# Changing a nanobody against a DUF2767 family protein

The starting design is a nanobody (VHH) that sits against a largely helical surface of its target, a DUF2767 family protein from Enterobacterales. All structures and effects described here come from computational prediction and rating of the interface, not from measurement.

Target sequence: MTRPGYGCILGGNCTEATMVDQGSDPIYDEACRIVGQSCLMLAQNGDEISRAQVAYQLKRIHWQIMEKTGESNLAIKLAIEQLEDGLEE

Starting nanobody: QVQLVESGGGLVQAGGSLRLSCAASGSTISRYYMGWYRQAPGKQRELVAVIMSADFTMYADSVEGRSTISSDNAKNTVYLQLSSLKPEDTAVYYCNADGRGGYYDPREDRYWGQGTQVTVSS

Predicted starting complex, target first:
């Protein structure tokens, strides 16, 4: 696995392979935190932890943020996209 | 960018039903989480319903059990069916497209229609 994200900052095109493991990407970092939090919440409730269940919980959280604030959250949307890629193909 | 045009509003008696439509152009609705909001006079705009996938819809408590959000990708249109209408449902209803988003633009990718008035008389 490679991390060429700094190349993008220095004027290169970001490649798809580099964005998932950049520690300096605050949106990706936040997406990872939210996924981890959702996993722990599922575990506390005795629920199965799976791509589908975590994505479902993230969609519920996204709804709650939109309902409460009227704003959408880029990190939650990124997390949902990462988890759902390949579930419905 | 996407343009959204709402229709189907109007005056209706309490207990009646309406179907609101939101026709999208400029992009496909499948790229967005589609939603309906409403704003009554003197109140804050509130979220009414959202469709994030064919299998995921959510509704505000105030319309739960009396509303259905759906989409027709072939017509590039989102619907909100409202039934058992109450005077409290009187508002301007707005369609919203909330980009499922490419990671390439971290700014918000949200679009709004002009709104359609729903008036429920008793």
């Amino acid at each position: 696995m490679t991390r060429p994200g700094y190349g993008c900052i220095l004027g290169g095109n970001c490649t798809e392979a580099t964005m998932v493991d950049q520690g300096s990407d605050p949106i990706y970092d936040e997406a990872c935190r939210i996924v981890g939090q959702s996993c722990l919440m599922l575990a506390q409730n005795g629920d199965e932890i799976s791509r589908a269940q975590v994505a479902y919980q993230l969609k519920r959280i996204h709804w709650q943020i939109m309902e409460k604030t009227g704003e959408s959250n880029l990190a939650i949307k990124l997390a949902i996209e990462q988890l759902e890629d390949g579930l419905e193909e | 960018q996407v343009q959204l045009v709402e229709s189907g509003g109007g005056l209706v008696q309490a207990g009646g039903s309406l179907r609101l439509s939101c026709a999208a152009s400029g992009s496909t609705i499948s790229r967005y989480y589609m939603g309906w909001y409403r704003q009554a006079p003197g109140k804050q705009r509130e979220l009414v319903a959202v469709i994030m996938s064919a299998d995921f819809t959510m509704y505000a408590d105030s319309v739960e059990g009396r509303s259905t959000i759906s989409s027709d990708n072939a017509k590039n249109t989102v619907y909100l069916q409202l039934s058992s209408l109450k005077p409290e449902d009187t508002a301007v209803y707005y369609c919203n497209a909330d980009g499922r988003g490419g990671y390439y633009d971290p700014r918000e990718d949200r679009y709004w229609g002009q709104g359609t008035q729903v008036t429920v008389s008793s």

Residues are numbered sequentially along each chain, without an antibody numbering scheme.

The binder's framework residue Leu47 and CDR2 residues Val50, Met52, Phe56 and Met58 cover the target from Tyr56 to Glu67, including Trp63. Tyr33 of CDR1 rests against target His62 and Lys77. CDR3 supplies salt bridges, from Asp98 to target Lys77 and from Arg100 to target Glu81.

Each candidate is made from, and compared with, the best design so far, called the reference.

## G99L

Q: Binder Gly99 hydrogen-bonds through its backbone to target Lys77. What happens when it becomes leucine?

A: The candidate underperforms in silico, and no reliable binding arrangement emerges. The loop may need glycine's small size or flexibility to bring its backbone up to the lysine.

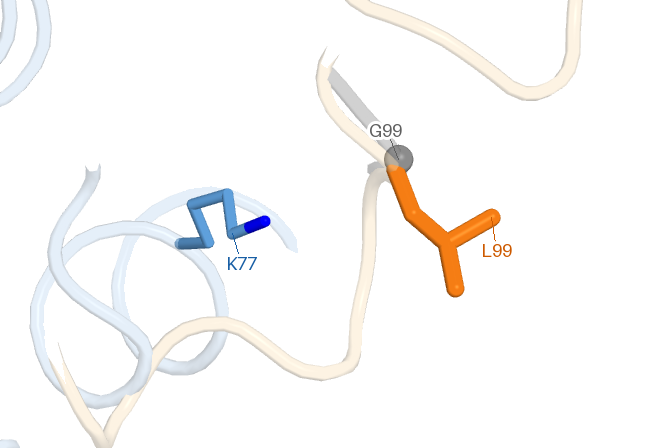
G99L overlaid on the reference pose near target Lys77, with the old residue gray, the new one orange and target residues blue. In every panel, a dashed line is a polar contact in that particular model; a bond that most other predictions lack is treated as absent in the text.

## R110N

Q: Binder Arg110 hydrogen-bonds to the backbone of target Gly70. How does the shorter, neutral asparagine compare?

A: It performs about the same, so the reference stays. Asn110 has no lasting contact and the pose shifts. Binder Asp98 takes over the backbone bond to target Lys77 from Gly99, while binder Met52 and Ser53 reach target Trp63 and Lys59, respectively. These gains may offset the loss.

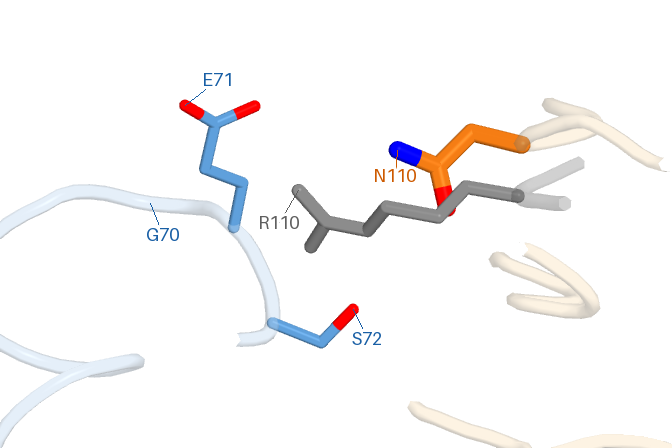
R110N beside target Gly70, Glu71 and Ser72.

## D98H

Q: Binder Asp98 has a hydrogen bond to target Ser72 and a salt bridge to target Lys77. What does histidine do here?

A: It underperforms by a wide margin in silico, leaving the binder's placement uncertain. Bulkier and without a negative charge, histidine is probably a poor partner for the lysine.

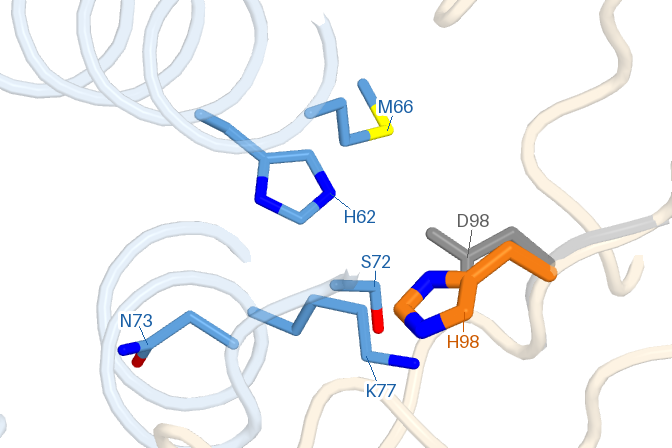
D98H overlaid on the reference pose, near target Ser72 and Lys77.

## M58I and Y103D

Q: Binder Met58 lies against target Trp63, while binder Tyr103 touches target Met19, Ile27 and Leu78 and hydrogen-bonds to Asp25. What if they become isoleucine and aspartate?

A: The computed result is about level, and neither change is kept. The binder sits differently, with Ile58 on target Ala52 and Tyr56, and Asp103 grazing target Gln64 and Lys68. Similar outcomes can hide different poses.

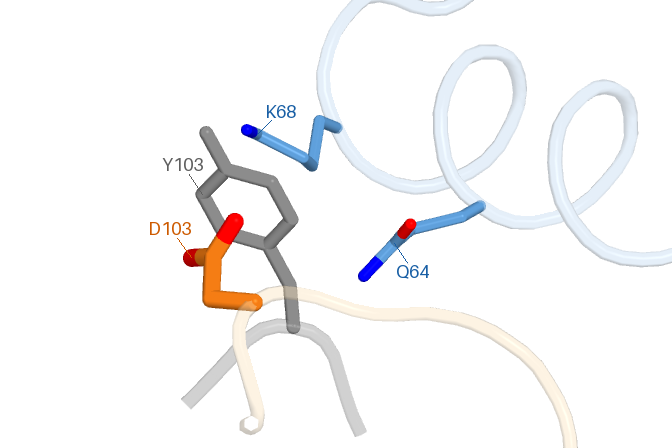
Y103D near target Gln64 and Lys68, with the old binder overlaid on the new pose.

## M52F and R100T

Q: Binder Met52 contacts target Lys59 and His62, and binder Arg100 pairs with target Glu81. How do phenylalanine and threonine fare in their places?

A: Together they underperform in silico, with no dependable pose. Threonine cannot form the salt bridge, and a rigid ring may fit less easily than methionine, but either change could be responsible.

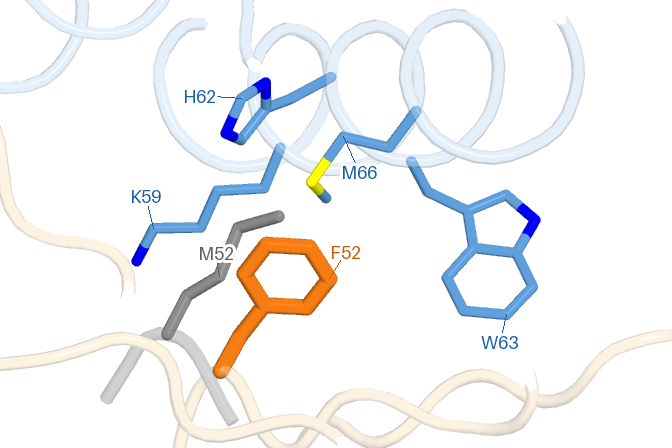
M52F among target Lys59, His62, Trp63 and Met66.

## M58V and R110Y

Q: Binder Met58 touches target Trp63, and binder Arg110 bonds to the backbone of target Gly70. What follows from valine and tyrosine?

A: The candidate roughly matches the reference and is not carried forward. In a different pose, Val58 meets target Ala52 and Tyr56, and Tyr110 hydrogen-bonds to target Gln57. This says little about how either suits the original site.

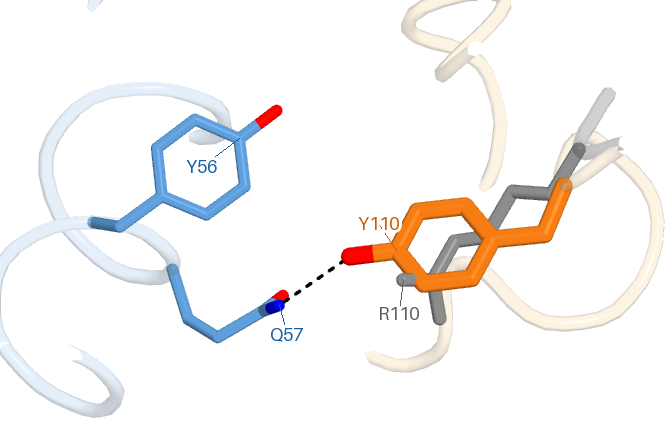
R110Y near target Tyr56 and Gln57, with the old binder overlaid on the new pose.

## D98Q and G99W

Q: Binder Asp98 and Gly99 both engage target Lys77, and the aspartate also bonds to target Ser72. What if they become glutamine and tryptophan?

A: In silico, the pair underperforms severely, and the binder cannot be placed with confidence. Losing the charge while adding a large ring next door plausibly disrupts both links to the lysine.

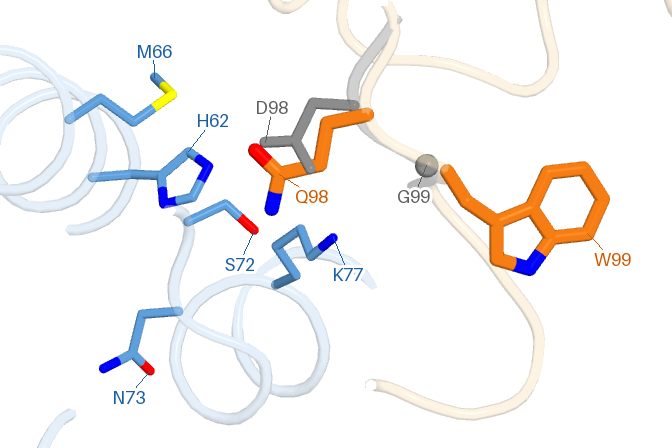
D98Q and G99W overlaid on the reference pose, near target His62, Ser72 and Lys77.

## Y33R and Y103W

Q: Binder Tyr33 rests on target His62 and Lys77, and binder Tyr103 on target Met19, Asp25, Ile27 and Leu78. How do arginine and tryptophan compare?

A: They greatly underperform in silico and yield no trustworthy pose. Arginine might repel the target's lysine, or tryptophan might be too large; this candidate cannot separate the two.

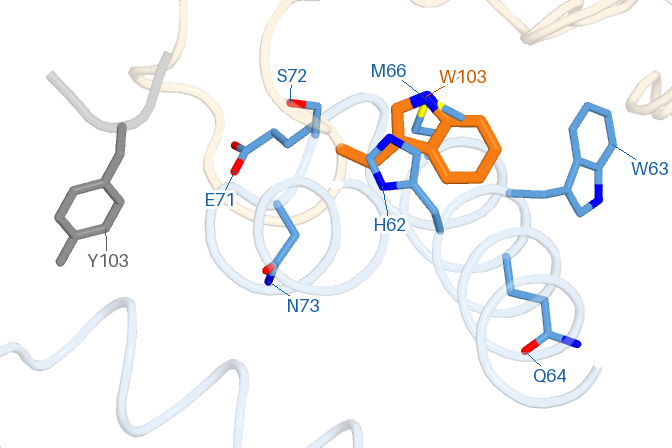
Y103W overlaid on the reference pose, with target residues including His62, Trp63 and Met66.

## D98N and Y103L

Q: Binder Asp98 links target Ser72 and Lys77, while binder Tyr103 contacts the patch around target Ile27. What comes of asparagine and leucine?

A: This candidate underperforms heavily in silico, without a settled pose. Asparagine keeps aspartate's shape, which hints that the charge matters, although the leucine may contribute.

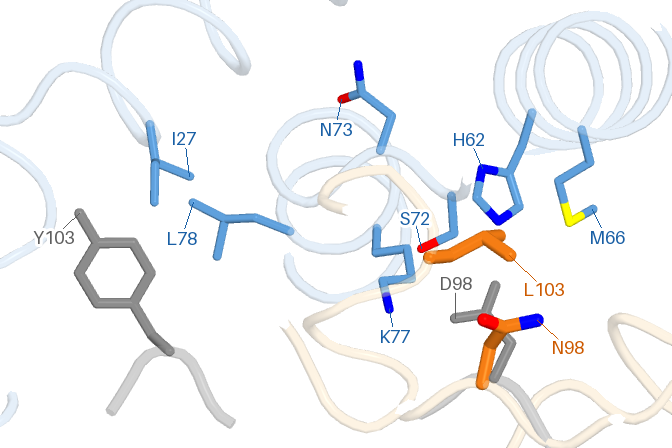
D98N and Y103L overlaid on the reference pose, near target Ile27, Ser72, Lys77 and Leu78.

## Y59K and Y103F

Q: Binder Tyr59 only brushes target Trp63, while binder Tyr103 bonds to target Asp25 and touches nearby hydrophobic residues. What do lysine and phenylalanine do?

A: They make little difference in silico, and the reference stands. Binder Lys59 still brushes the tryptophan, and Phe103, lacking the hydroxyl, holds no steady contact. Tyr103's starting contacts therefore seem dispensable.

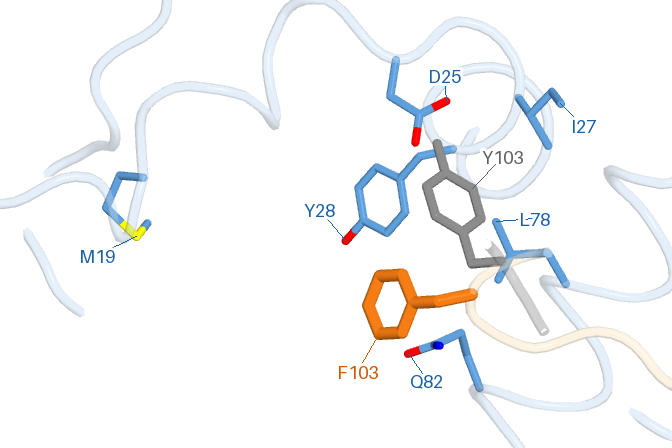
Y103F with target Met19, Asp25, Ile27 and Leu78.

## R107L and R110Y

Q: Binder Arg107 grazes target Leu74, and binder Arg110 bonds to the backbone of target Gly70. What if they become leucine and tyrosine?

A: The result underperforms sharply in silico, with no reliable pose. R110Y comes out level alongside M58V, so R107L or this particular combination may be at fault. Arg107's faint contact does not explain it.

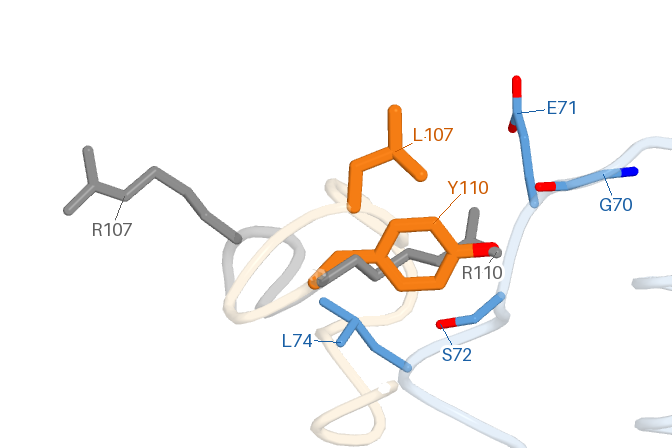
R107L and R110Y overlaid on the reference pose, near target Gly70, Glu71 and Leu74.

## G101P

Q: Binder Gly101, in CDR3, has no consistent target contact. What does proline do there?

A: It outperforms the reference in silico and is carried forward. Pro101 nestles against target Leu74, Lys77, Leu78 and Glu81. Binder Tyr33 gains packing and a hydrogen bond with target Glu81, and binder Asp98 now packs against target Lys77, though binder Tyr103 leaves target Leu78. The ring probably fills unused space on the helix and may stiffen the loop.

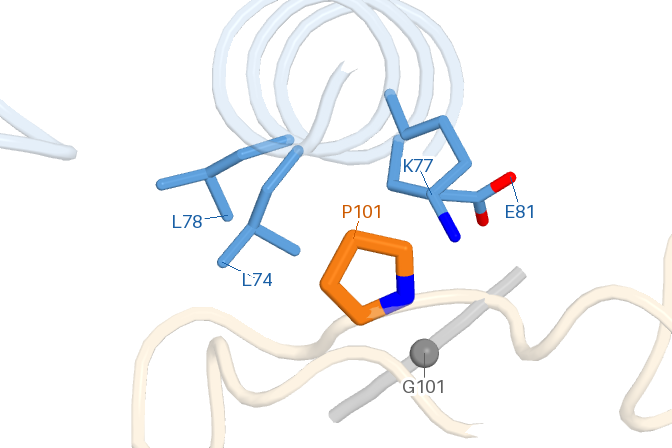
G101P with target Leu74, Lys77, Leu78 and Glu81.

## M58Q and P106L

Q: Binder Met58 lies on target Trp63, and binder Pro106 skims target Leu74 and Leu78. How do glutamine and leucine fare?

A: They underperform badly in silico, and the pose becomes uncertain. A polar amide may suit the tryptophan less well, or removing proline may loosen CDR3; neither effect is isolated.

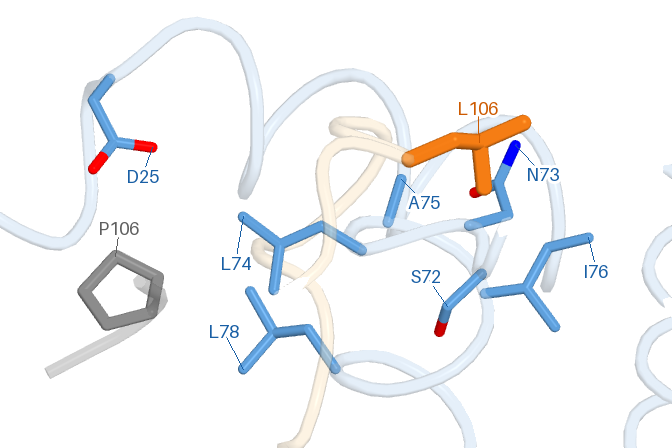
P106L overlaid on the reference pose, near target Asp25, Leu74 and Leu78.

## F56L and D98I

Q: Binder Phe56 contacts target Tyr56, Lys59 and Arg60, while binder Asp98 holds target Ser72 and Lys77. What happens with leucine and isoleucine?

A: By a large margin, the candidate underperforms in silico, with no convincing placement. Isoleucine can make neither of aspartate's polar bonds, making it the likelier cause, though F56L is not tested alone.

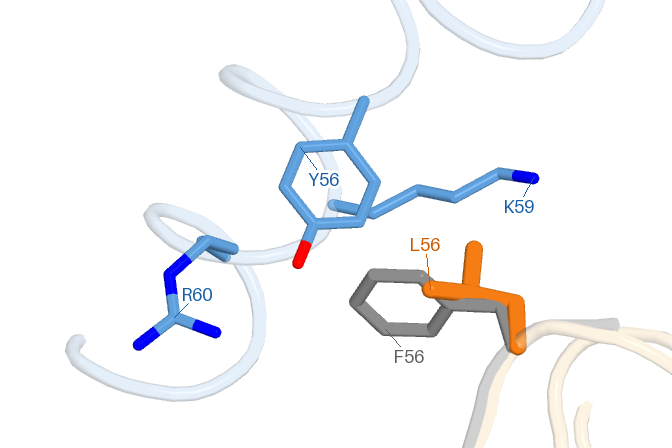
F56L overlaid on the reference pose, beside target Tyr56, Lys59 and Arg60.

## G102S and E108N

Q: Binder Gly102 lightly touches target Leu78, and binder Glu108 skims target Ser72, Leu74 and Lys77. What if they become serine and asparagine?

A: The pair outperforms in silico, and both changes join the reference. Ser102 remains a light contact, but Asn108 lies against target Leu74 and hydrogen-bonds to target Lys77 and the Ser72 backbone. The shorter amide may fit this spot better, although serine could also help shape the loop.

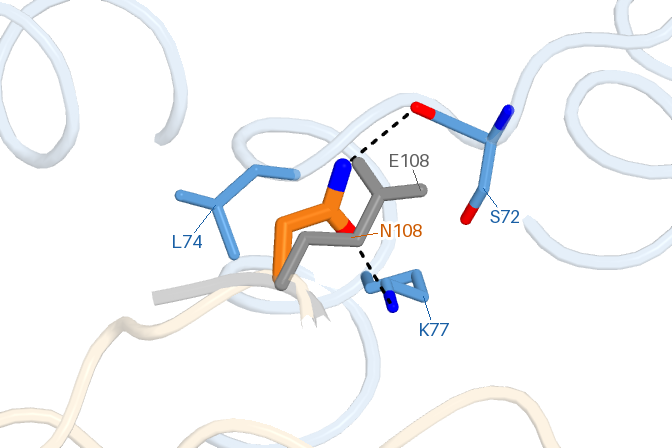
E108N with target Ser72, Leu74 and Lys77.

## F56I and P106Y

Q: Binder Phe56 rests on target Tyr56, Lys59 and Arg60, and binder Pro106 now only grazes target Leu74. How do isoleucine and tyrosine compare?

A: This candidate outperforms in silico and becomes the reference. Ile56 keeps target Tyr56 and Lys59. Tyr106 spreads across target Arg3, Asp25, Ile27, Leu74 and Leu78, hydrogen-bonding to the aspartate. Binder Val50, Met52 and Ser53 gain contacts, while Tyr33, Tyr103 and Arg110 lose some packing. A ring with a polar tip seems suited to this mixed patch, but the credit cannot be divided between the changes.

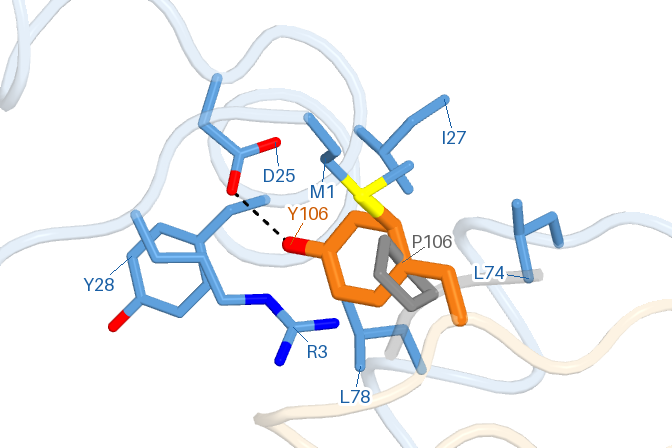
P106Y among target Arg3, Asp25, Ile27, Leu74 and Leu78.

## D105P

Q: Binder Asp105, in CDR3, has no consistent target contact. What does proline do here?

A: It underperforms in silico. Pro105 makes no steady contact either. Binder Tyr104, Asn108 and Arg110 gain contacts, but Val50, Ile56 and Met58 lose theirs with target Met66, Lys59 and Tyr56, respectively. Constraining CDR3 here may compromise the fit of CDR2.

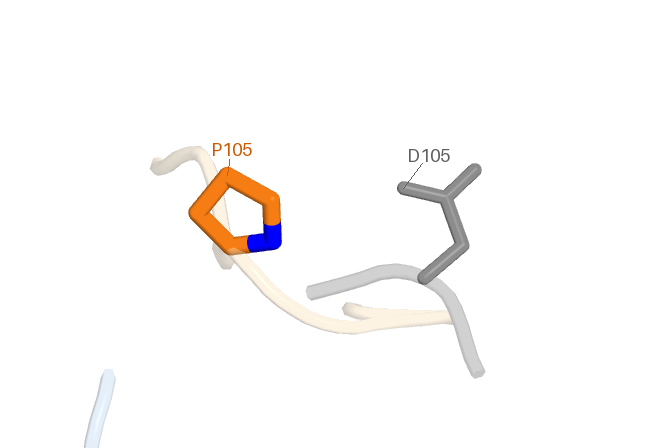
D105P with the old binder overlaid on the new pose and no target residue close enough to draw.

## G99Q and Y103E

Q: Binder Gly99 bonds to target Lys77, while binder Tyr103 now lies against target Arg3 and Gln82, with a backbone hydrogen bond to the arginine. What follows from glutamine and glutamate?

A: The two strongly underperform in silico, giving no dependable pose. As with G99L, a side chain at position 99 may distort the loop, and losing the aromatic ring could add to the cost.

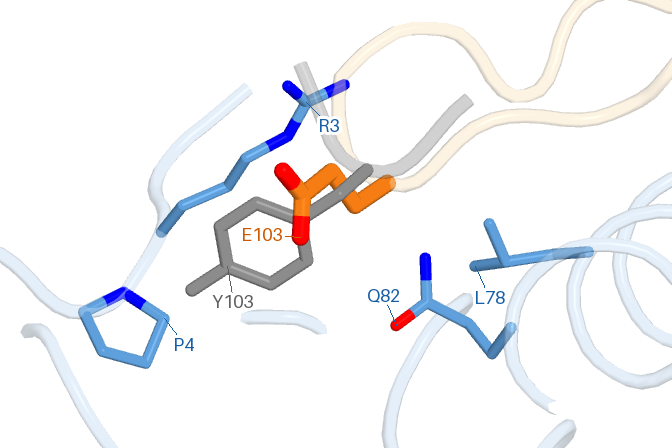
Y103E overlaid on the reference pose, near target Arg3, Pro4, Leu78 and Gln82.

## Y103T and D105I

Q: Binder Tyr103 contacts target Arg3 and Gln82, and binder Asp105 has no steady partner. What if they become threonine and isoleucine?

A: In silico, they underperform by far. Thr103 hydrogen-bonds to target Gln82 but loses Arg3, and Ile105 finds no lasting contact. The pose shifts, separating binder Tyr33 from target His62 and binder Val50 from target Met66. Either branched side chain may reshape the loop.

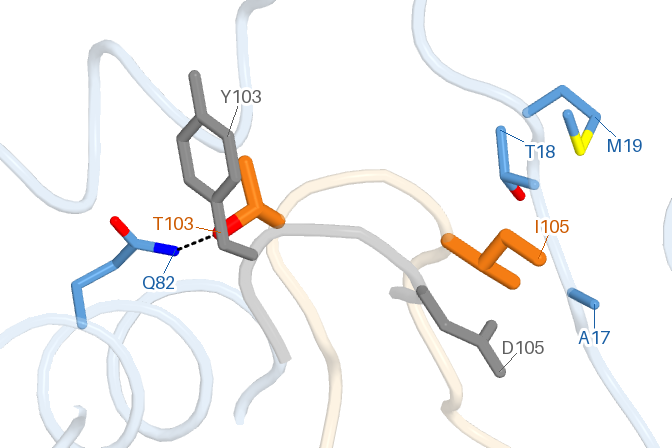
Y103T and D105I near target Ala17, Thr18, Met19 and Gln82, with the old binder overlaid on the new pose.

## The design with F56I, G101P, G102S, P106Y and E108N

The best design carries these five changes. It far outperforms the starting nanobody in silico, and its interface is predicted with confidence.

Final nanobody: QVQLVESGGGLVQAGGSLRLSCAASGSTISRYYMGWYRQAPGKQRELVAVIMSADITMYADSVEGRSTISSDNAKNTVYLQLSSLKPEDTAVYYCNADGRPSYYDYRNDRYWGQGTQVTVSS

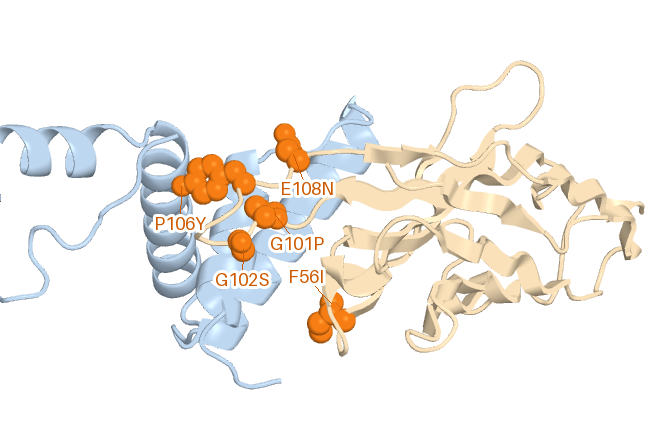
The whole final complex, with the target pale blue, the binder pale orange and the changed side chains as orange spheres.

## What this target wants from a binder

The predictions favor a polar network around target Lys77: a negative charge at binder position 98, glycine at 99 and a short amide at 108. Next to it, binder Tyr33 and Arg100 give target Glu81 a hydrogen bond and a positive partner.

They also favor covering target Leu74 and Leu78, with a compact proline at binder position 101 and a tyrosine at 106 that reaches target Asp25. Around target Trp63, the modelled interface uses hydrophobic side chains at binder positions 47, 50, 52, 56 and 58, with Ser53 bonding to target Lys59. At the edges, binder Tyr103 meets target Arg3 and Gln82, and binder Arg110 meets target Gly70 and Glu71.

The predictions argue most clearly against replacing binder Asp98 or Gly99, since every candidate that does so underperforms. They also disfavor proline at 105 and, less certainly because the changes come in pairs, replacing Tyr103 once it rests on target Arg3. Loop positions with little target contact offer room for better predicted binding, provided the new side chain leaves CDR2 seated on its helix.